Student: A methionine set among histidines marks this site on a DUF2470 domain-containing protein from Cyanobacteriota.

The target reads: MGDPLTPQVSERICKHMNEDHADAIALYARVFGQVEGVTQARMQAIDPEGMDLRVQVDGAVQTLRIRFDHPLRDSEDAHQTLIAMVKQARAQVKQATK

The starting minibinder reads: SEEEAAEQAEDRELERELRRVVRMAKDPGKREEVRRQYAELARRAKSPRLREDVRWHRQFFEVEVKDAEEEEEAQ

Predicted complex (target, then binder):
Amino acid sequence: MGDPLTPQVSERICKHMNEDHADAIALYARVFGQVEGVTQARMQAIDPEGMDLRVQVDGAVQTLRIRFDHPLRDSEDAHQTLIAMVKQARAQVKQATK
Amino acid sequence: SEEEAAEQAEDRELERELRRVVRMAKDPGKREEVRRQYAELARRAKSPRLREDVRWHRQFFEVEVKDAEEEEEAQ
């Protein structure tokens, strides 16, 4: 059973993603946000309906909202959703290069 | 209690170890070491939050390396 998505839990998820999974965030922006030329991306916030990304393209910064396909129930749901999304994004990139 | 304080101290140490393992996971030459250390953290973690975090990072790691390992096996 996960924790409710309080601001504190959401901040902790963003911190882990930014510190340890920055490549996944860039991939979310490329695949789900359809942003080309992403050089860096950071997760600014996550809530039950989506996540806000700060995306850098050739030194220019833009913000991007990616909505989830369901309202997140708790931290465990957020974790599994982010894993599912990186899995999907990787599969799509792999198909595009074949 | 004193027992609770000792468990919290161990969990904080395990959290630091978890962060080191996650950083190590970025090195393709260390994948088996990373797997061993995740398994050890999973055995030692007691709090529900830490157990969830370890589980999450283990799963994330396997997803991130799957394509590379499949390609290496095919060659």
């Amino acid at each position: 059973m996960g924790d409710p998505l309080t601001p504190q839990v959401s901040e902790r998820i963003c911190k882990h993603m930014n510190e340890d999974h920055a490549d996944a965030i860039a991939l979310y922006a490329r695949v789900f946000g359809q942003v080309e030329g992403v050089t860096q991306a950071r997760m600014q916030a996550i809530d039950p309906e989506g996540m806000d990304l700060r995306v850098q393209v050739d030194g220019a910064v833009q913000t991007l909202r990616i909505r989830f396909d369901h309202p997140l129930r708790d931290s465990e749901d957020a974790h599994q959703t982010l894993i599912a999304m990186v899995k999907q994004a990787r599969a799509q990139v792999k198909q595009a290069t074949k | 209690s004193e027992e609770e304080a000792a468990e919290q101290a161990e969990d904080r140490e395990l959290e630091r170890e978890l962060r080191r393992v996650v950083r190590m996971a970025k090195d393709p030459g260390k994948r088996e070491e990373v797997r061993r250390q995740y398994a050890e953290l999973a055995r030692r973690a007691k709090s529900p939050r830490l157990r969830e975090d370890v589980r999450w990072h283990r799963q994330f790691f396997e997803v991130e390396v799957k394509d590379a390992e499949e390609e290496e096996e095919a060659q």

How do they meet?

Tutor: The binder's third helix lies across that methionine, target M17, while its first helix touches the site's edge. All structures here are computed, and every outcome is a prediction from a modelled interface, not a measurement. Each mutant is compared with the incumbent, the best design so far.

Student: What happens with binder replacements K26→A, F60→I and E70→Q?

Tutor: The calculation strongly disfavors them. Originally, binder F60 nestles against target M17, H21, A24, L82, I83 and V86, E70 pairs with target K94, and K26 grazes the site. The mutant cannot be placed reliably, so its contacts offer no explanation.

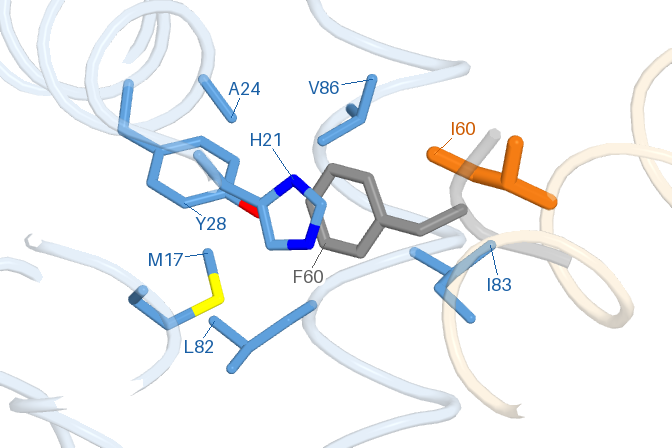
F60→I near target M17, H21 and I83, with the old side chain gray, the new orange and target residues blue. These views use one predicted model apiece and draw its polar contacts as dashes; the text goes by what most predictions agree on, which may be fewer bonds.

Student: And V63→A alone?

Tutor: It is a much poorer predicted binder. Valine, on the third helix, touches target V86 and K87; alanine reaches only K87. The lost nonpolar bulk probably matters.

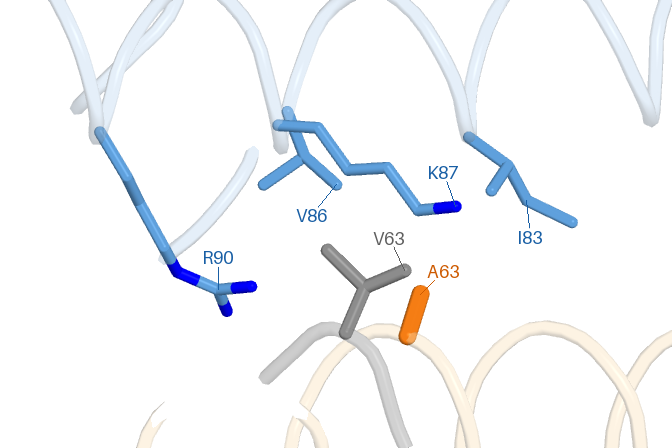
V63→A beside target V86 and K87.

Student: What about E52→T with D67→N?

Tutor: The pair is expected to hurt. Threonine loses glutamate's hydrogen bonds to target S75, H79 and the E76 backbone. Asparagine rests against target R90 but gives up a salt bridge to K94. Either loss could be responsible.

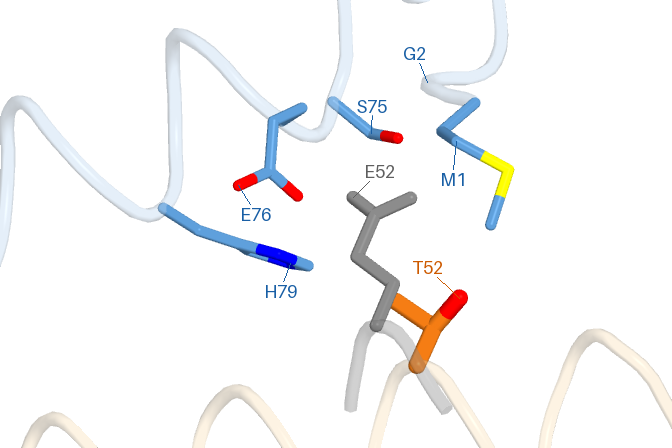
E52→T near target S75, E76 and H79.

Student: How does W56→F fare?

Tutor: The modelled interface improves greatly, making this the incumbent. Midway along the third helix, phenylalanine keeps target M17, H79 and I83 while exchanging H16 for H21. Binder D53 also gains a salt bridge to target R12. Perhaps the smaller ring lets the helix settle better.

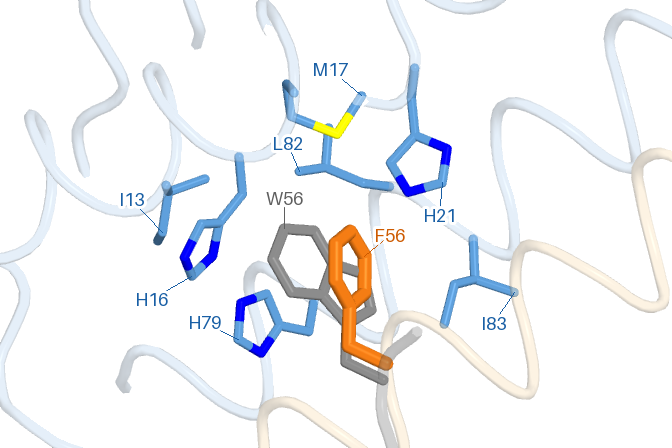
W56→F among target M17, H21, H79 and I83.

Student: And V22→T, P48→R and E64→N?

Tutor: They are expected to enhance affinity, and all carry forward. Where proline had no lasting contact, arginine bonds to the target's M1 backbone and pairs with D3. Threonine still touches target D20, while asparagine bonds to target R90 but loses H21. The new charge pair may help, though no replacement is isolated.

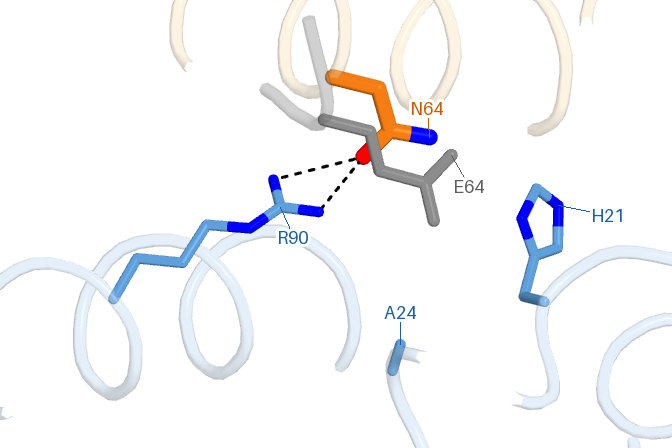
E64→N near target H21 and R90.

Student: What do E7→A and E73→A do?

Tutor: The prediction hardly moves, so the incumbent stays. These positions, near the binder's ends, engage the target neither before nor after.

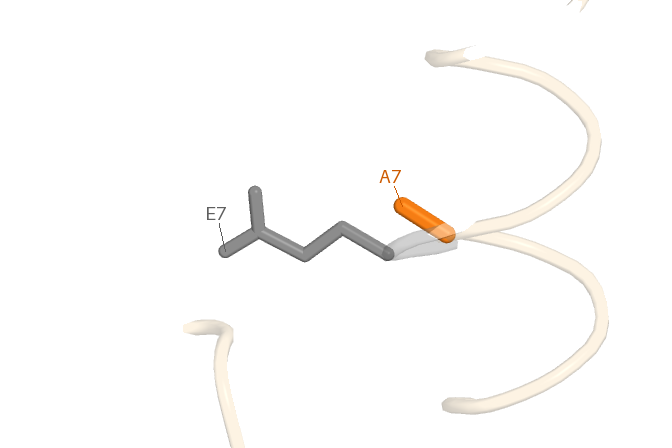
E7→A, with no target residue close enough to draw.

Student: How about R49→P, D53→L and R55→P?

Tutor: The modelled interface deteriorates. Binder R49 loses contact with target R12, and the salt bridges from D53 to target R12 and R55 to target E76 vanish, though leucine still touches target H16. Prolines may also disturb the third helix.

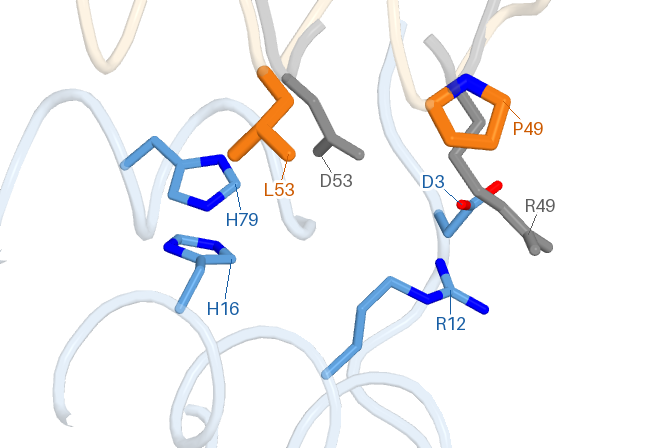
D53→L and R49→P near target D3, R12 and H16.

Student: What follows from K26→T with F60→V?

Tutor: They are expected to reduce affinity sharply. Valine keeps target H21 and I83 but no longer reaches M17, A24 or V86, probably leaving that patch underfilled. Threonine also drops lysine's hydrogen bond to the target's D20 backbone, so the blame may be shared.

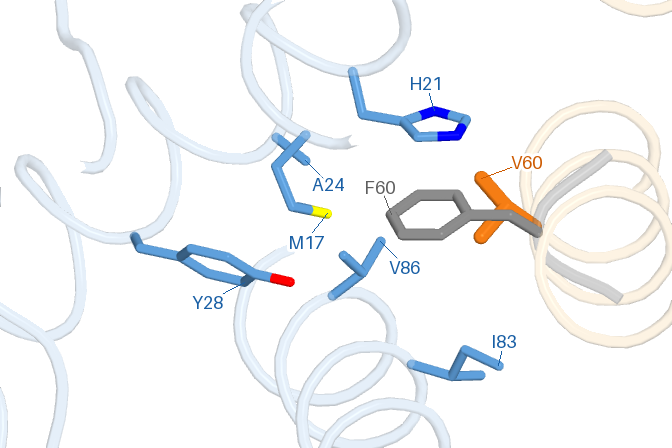
F60→V facing target M17, H21 and I83.

Student: And E7→A with E13→P?

Tutor: This is a better predicted binder and becomes the incumbent. Neither first-helix position holds the target, before or after. Binder R19 gains packing against target E19, but the contacts do not really explain the result.

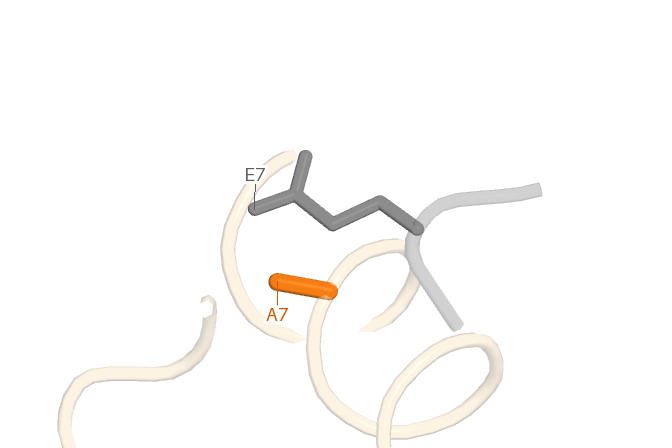
E7→A, with the old binder overlaid on the new pose and no target residue nearby.

Student: What about R19→E and E73→A?

Tutor: The calculation is indifferent, and neither is kept. Binder position 19 swaps a salt bridge with target E19 for one with target K15. Either charge finds one attractive and one repulsive neighbour, which may explain the tie. Binder position 73 remains unengaged.

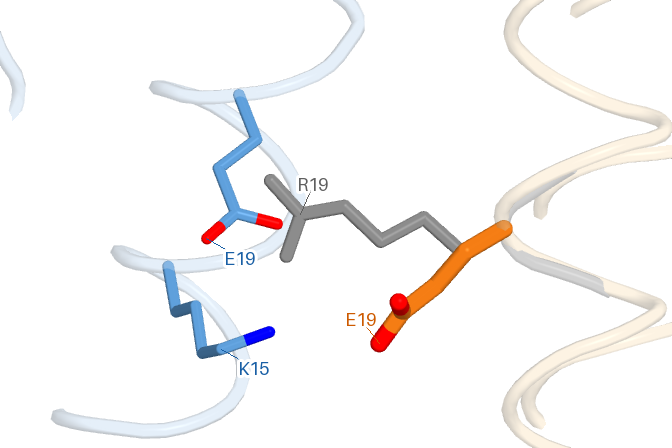
Binder R19→E beside target K15 and E19.

Student: How do F56→Q and Q59→H compare?

Tutor: The modelled interface deteriorates badly. Glutamine at 56 retains only target H79, abandoning M17, H21 and I83. Histidine at 59 keeps target I83 but hydrogen-bonds to H79 instead of Q80. A polar side chain plausibly suits this greasy centre poorly, though both replacements could contribute.

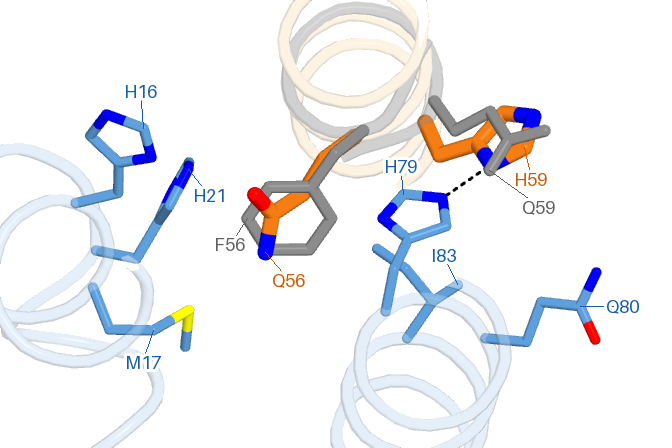
F56→Q and Q59→H near target M17, H79, Q80 and I83.

Student: And F60→L with D67→A?

Tutor: Predicted binding is about level, leaving the incumbent in place. Leucine loses target M17 and A24 yet holds H21, I83 and V86, apparently enough nonpolar coverage. Alanine still touches target R90, without aspartate's salt bridges to R90 and K94.

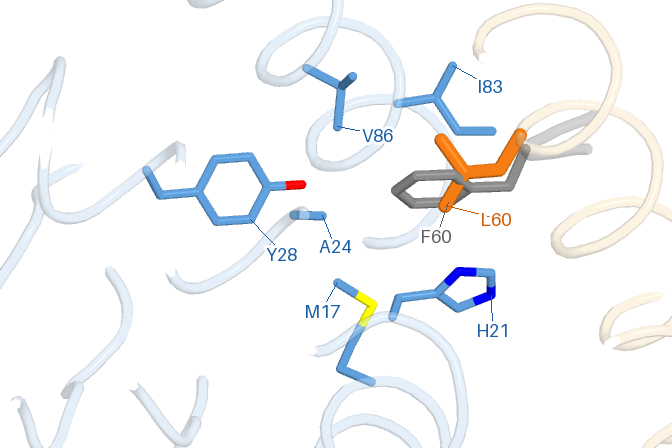
F60→L among target H21, I83 and V86.

Student: What does R48→Q do alone?

Tutor: Expected affinity is essentially unchanged, and arginine stays. Glutamine loses the links to target M1 and D3, which suggests they were not the main source of the earlier gain.

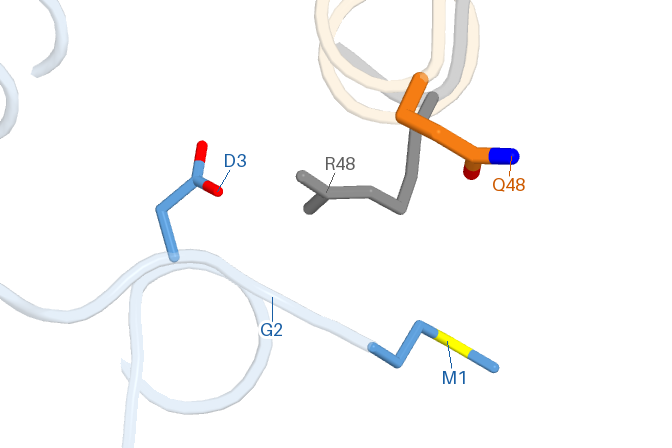
R48→Q near target M1, G2 and D3.

Student: How about T22→V, F60→W and D67→E?

Tutor: That combination is disfavored by the calculation. Tryptophan keeps phenylalanine's partners, adding target L82 and a hydrogen bond to H21. Valine retains target D20; glutamate keeps the bridge to target K94 but not R90. Binder K26 loses its bond to target D20, so the larger ring may shift the fit.

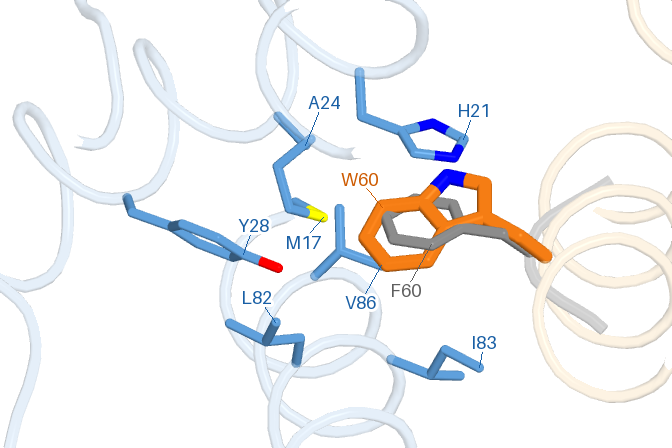
F60→W beside target M17, H21 and L82.

Student: And D67→W?

Tutor: It makes little predicted difference and is not adopted. Tryptophan lies against target R90 and K94 in place of salt bridges, and binder E70 loses its own bridge to K94. These peripheral charge pairs seem replaceable.

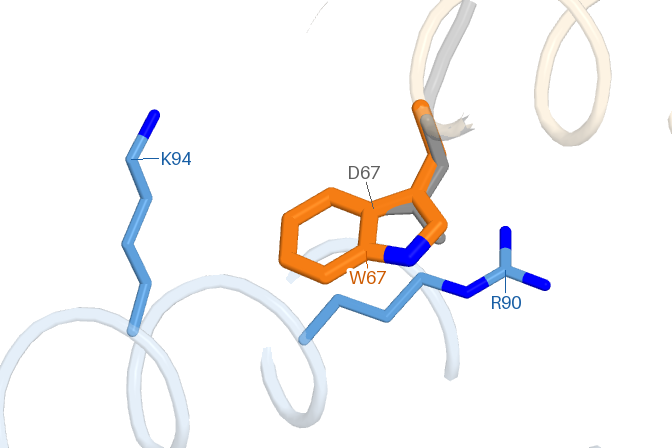
D67→W alongside target R90 and K94.

Student: What about F60→N?

Tutor: It is expected to reduce affinity. Small, polar asparagine touches only target H21, losing M17, A24, I83 and V86. As a lone replacement, it supports the value of nonpolar coverage here.

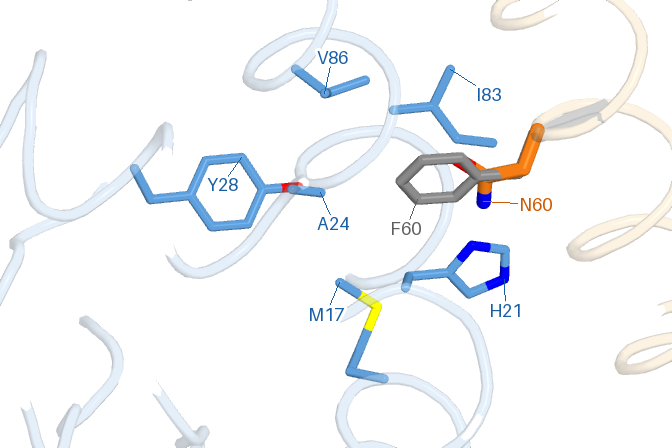
F60→N facing target M17, H21 and V86.

Student: What comes of R48→N, V63→R and N64→Y?

Tutor: A far poorer predicted binder results. Asparagine releases target M1 and D3, and tyrosine bonds to target H21 and D23 instead of R90. Arginine adds contact with target I83 and V86 but brings positive charge beside K87. That repulsion is one suspect; binder R19 also loses its salt bridge.

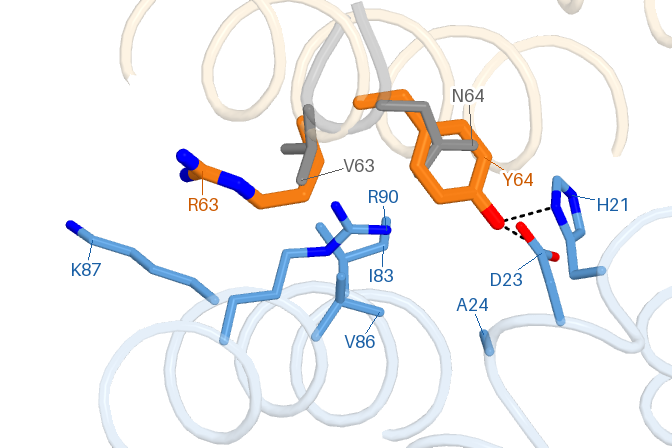
V63→R and N64→Y near target H21, D23, K87 and R90.

Student: And E33→V, H57→N and F60→W?

Tutor: Together they are expected to hurt. Position 33, on the binder's second helix, stays out of contact. Asparagine hydrogen-bonds to target H16, D20 and H21, all of which histidine already touched, and tryptophan covers the same residues as phenylalanine. Binder K26 and R48 lose bonds to the target backbone, again hinting at a shifted fit.

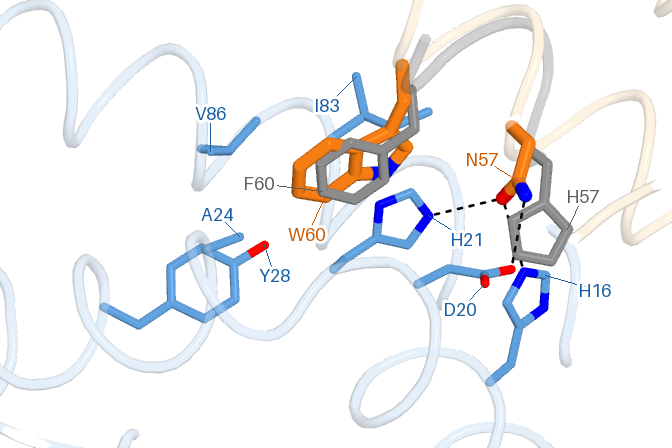
F60→W and H57→N near target H16, D20 and H21.

Student: How do R48→K, F60→Y and E71→D fare?

Tutor: The calculation disfavors them. Lysine preserves the links to target M1 and D3, and aspartate gains a bridge to target K94. Tyrosine, however, keeps only target H21 and V86, losing M17, A24 and I83. Its hydroxyl may sit awkwardly in that largely nonpolar patch.

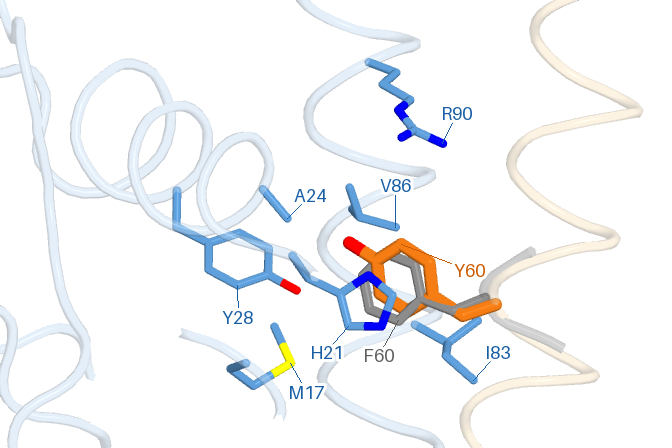
F60→Y among target M17, H21, I83 and V86.

Student: Which design ranks highest overall?

Tutor: The incumbent with E7→A, E13→P, V22→T, P48→R, W56→F and E64→N, a far better predicted binder than the start, with a confidently modelled interface.

Its sequence is: SEEEAAAQAEDRPLERELRRVTRMAKDPGKREEVRRQYAELARRAKSRRLREDVRFHRQFFEVNVKDAEEEEEAQ

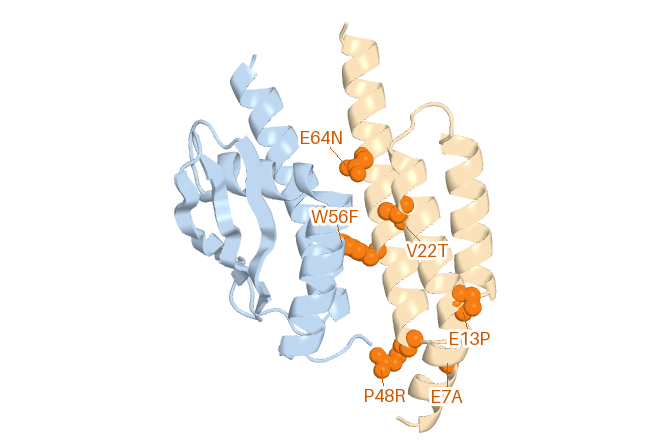
The final complex, target pale blue and binder pale orange, with side chains that differ from the start as orange spheres.

Student: So what does this target want from a binder?

Tutor: The predictions favor a helix presenting fitted, nonpolar side chains to target M17, H21, I83 and V86. Phenylalanine beats tryptophan at binder position 56, phenylalanine or perhaps leucine suits 60, and valine suits 63. Around that core, they appear to favor polar partners: binder E52 for target S75 and H79, binder D53 and R55 for target R12 and E76, and binder K26 for the target's D20 backbone, although that evidence comes from combined replacements.

Binder positions 19, 48 and 67 are more forgiving. The clearest things to avoid are alanine at 63 and asparagine at 60. Combined mutants also caution against glutamine at 56, arginine at 63, prolines at 49 and 55, and beta-branched or larger aromatic residues at 60. In these predictions, a good central fit seems to matter more than extra contacts.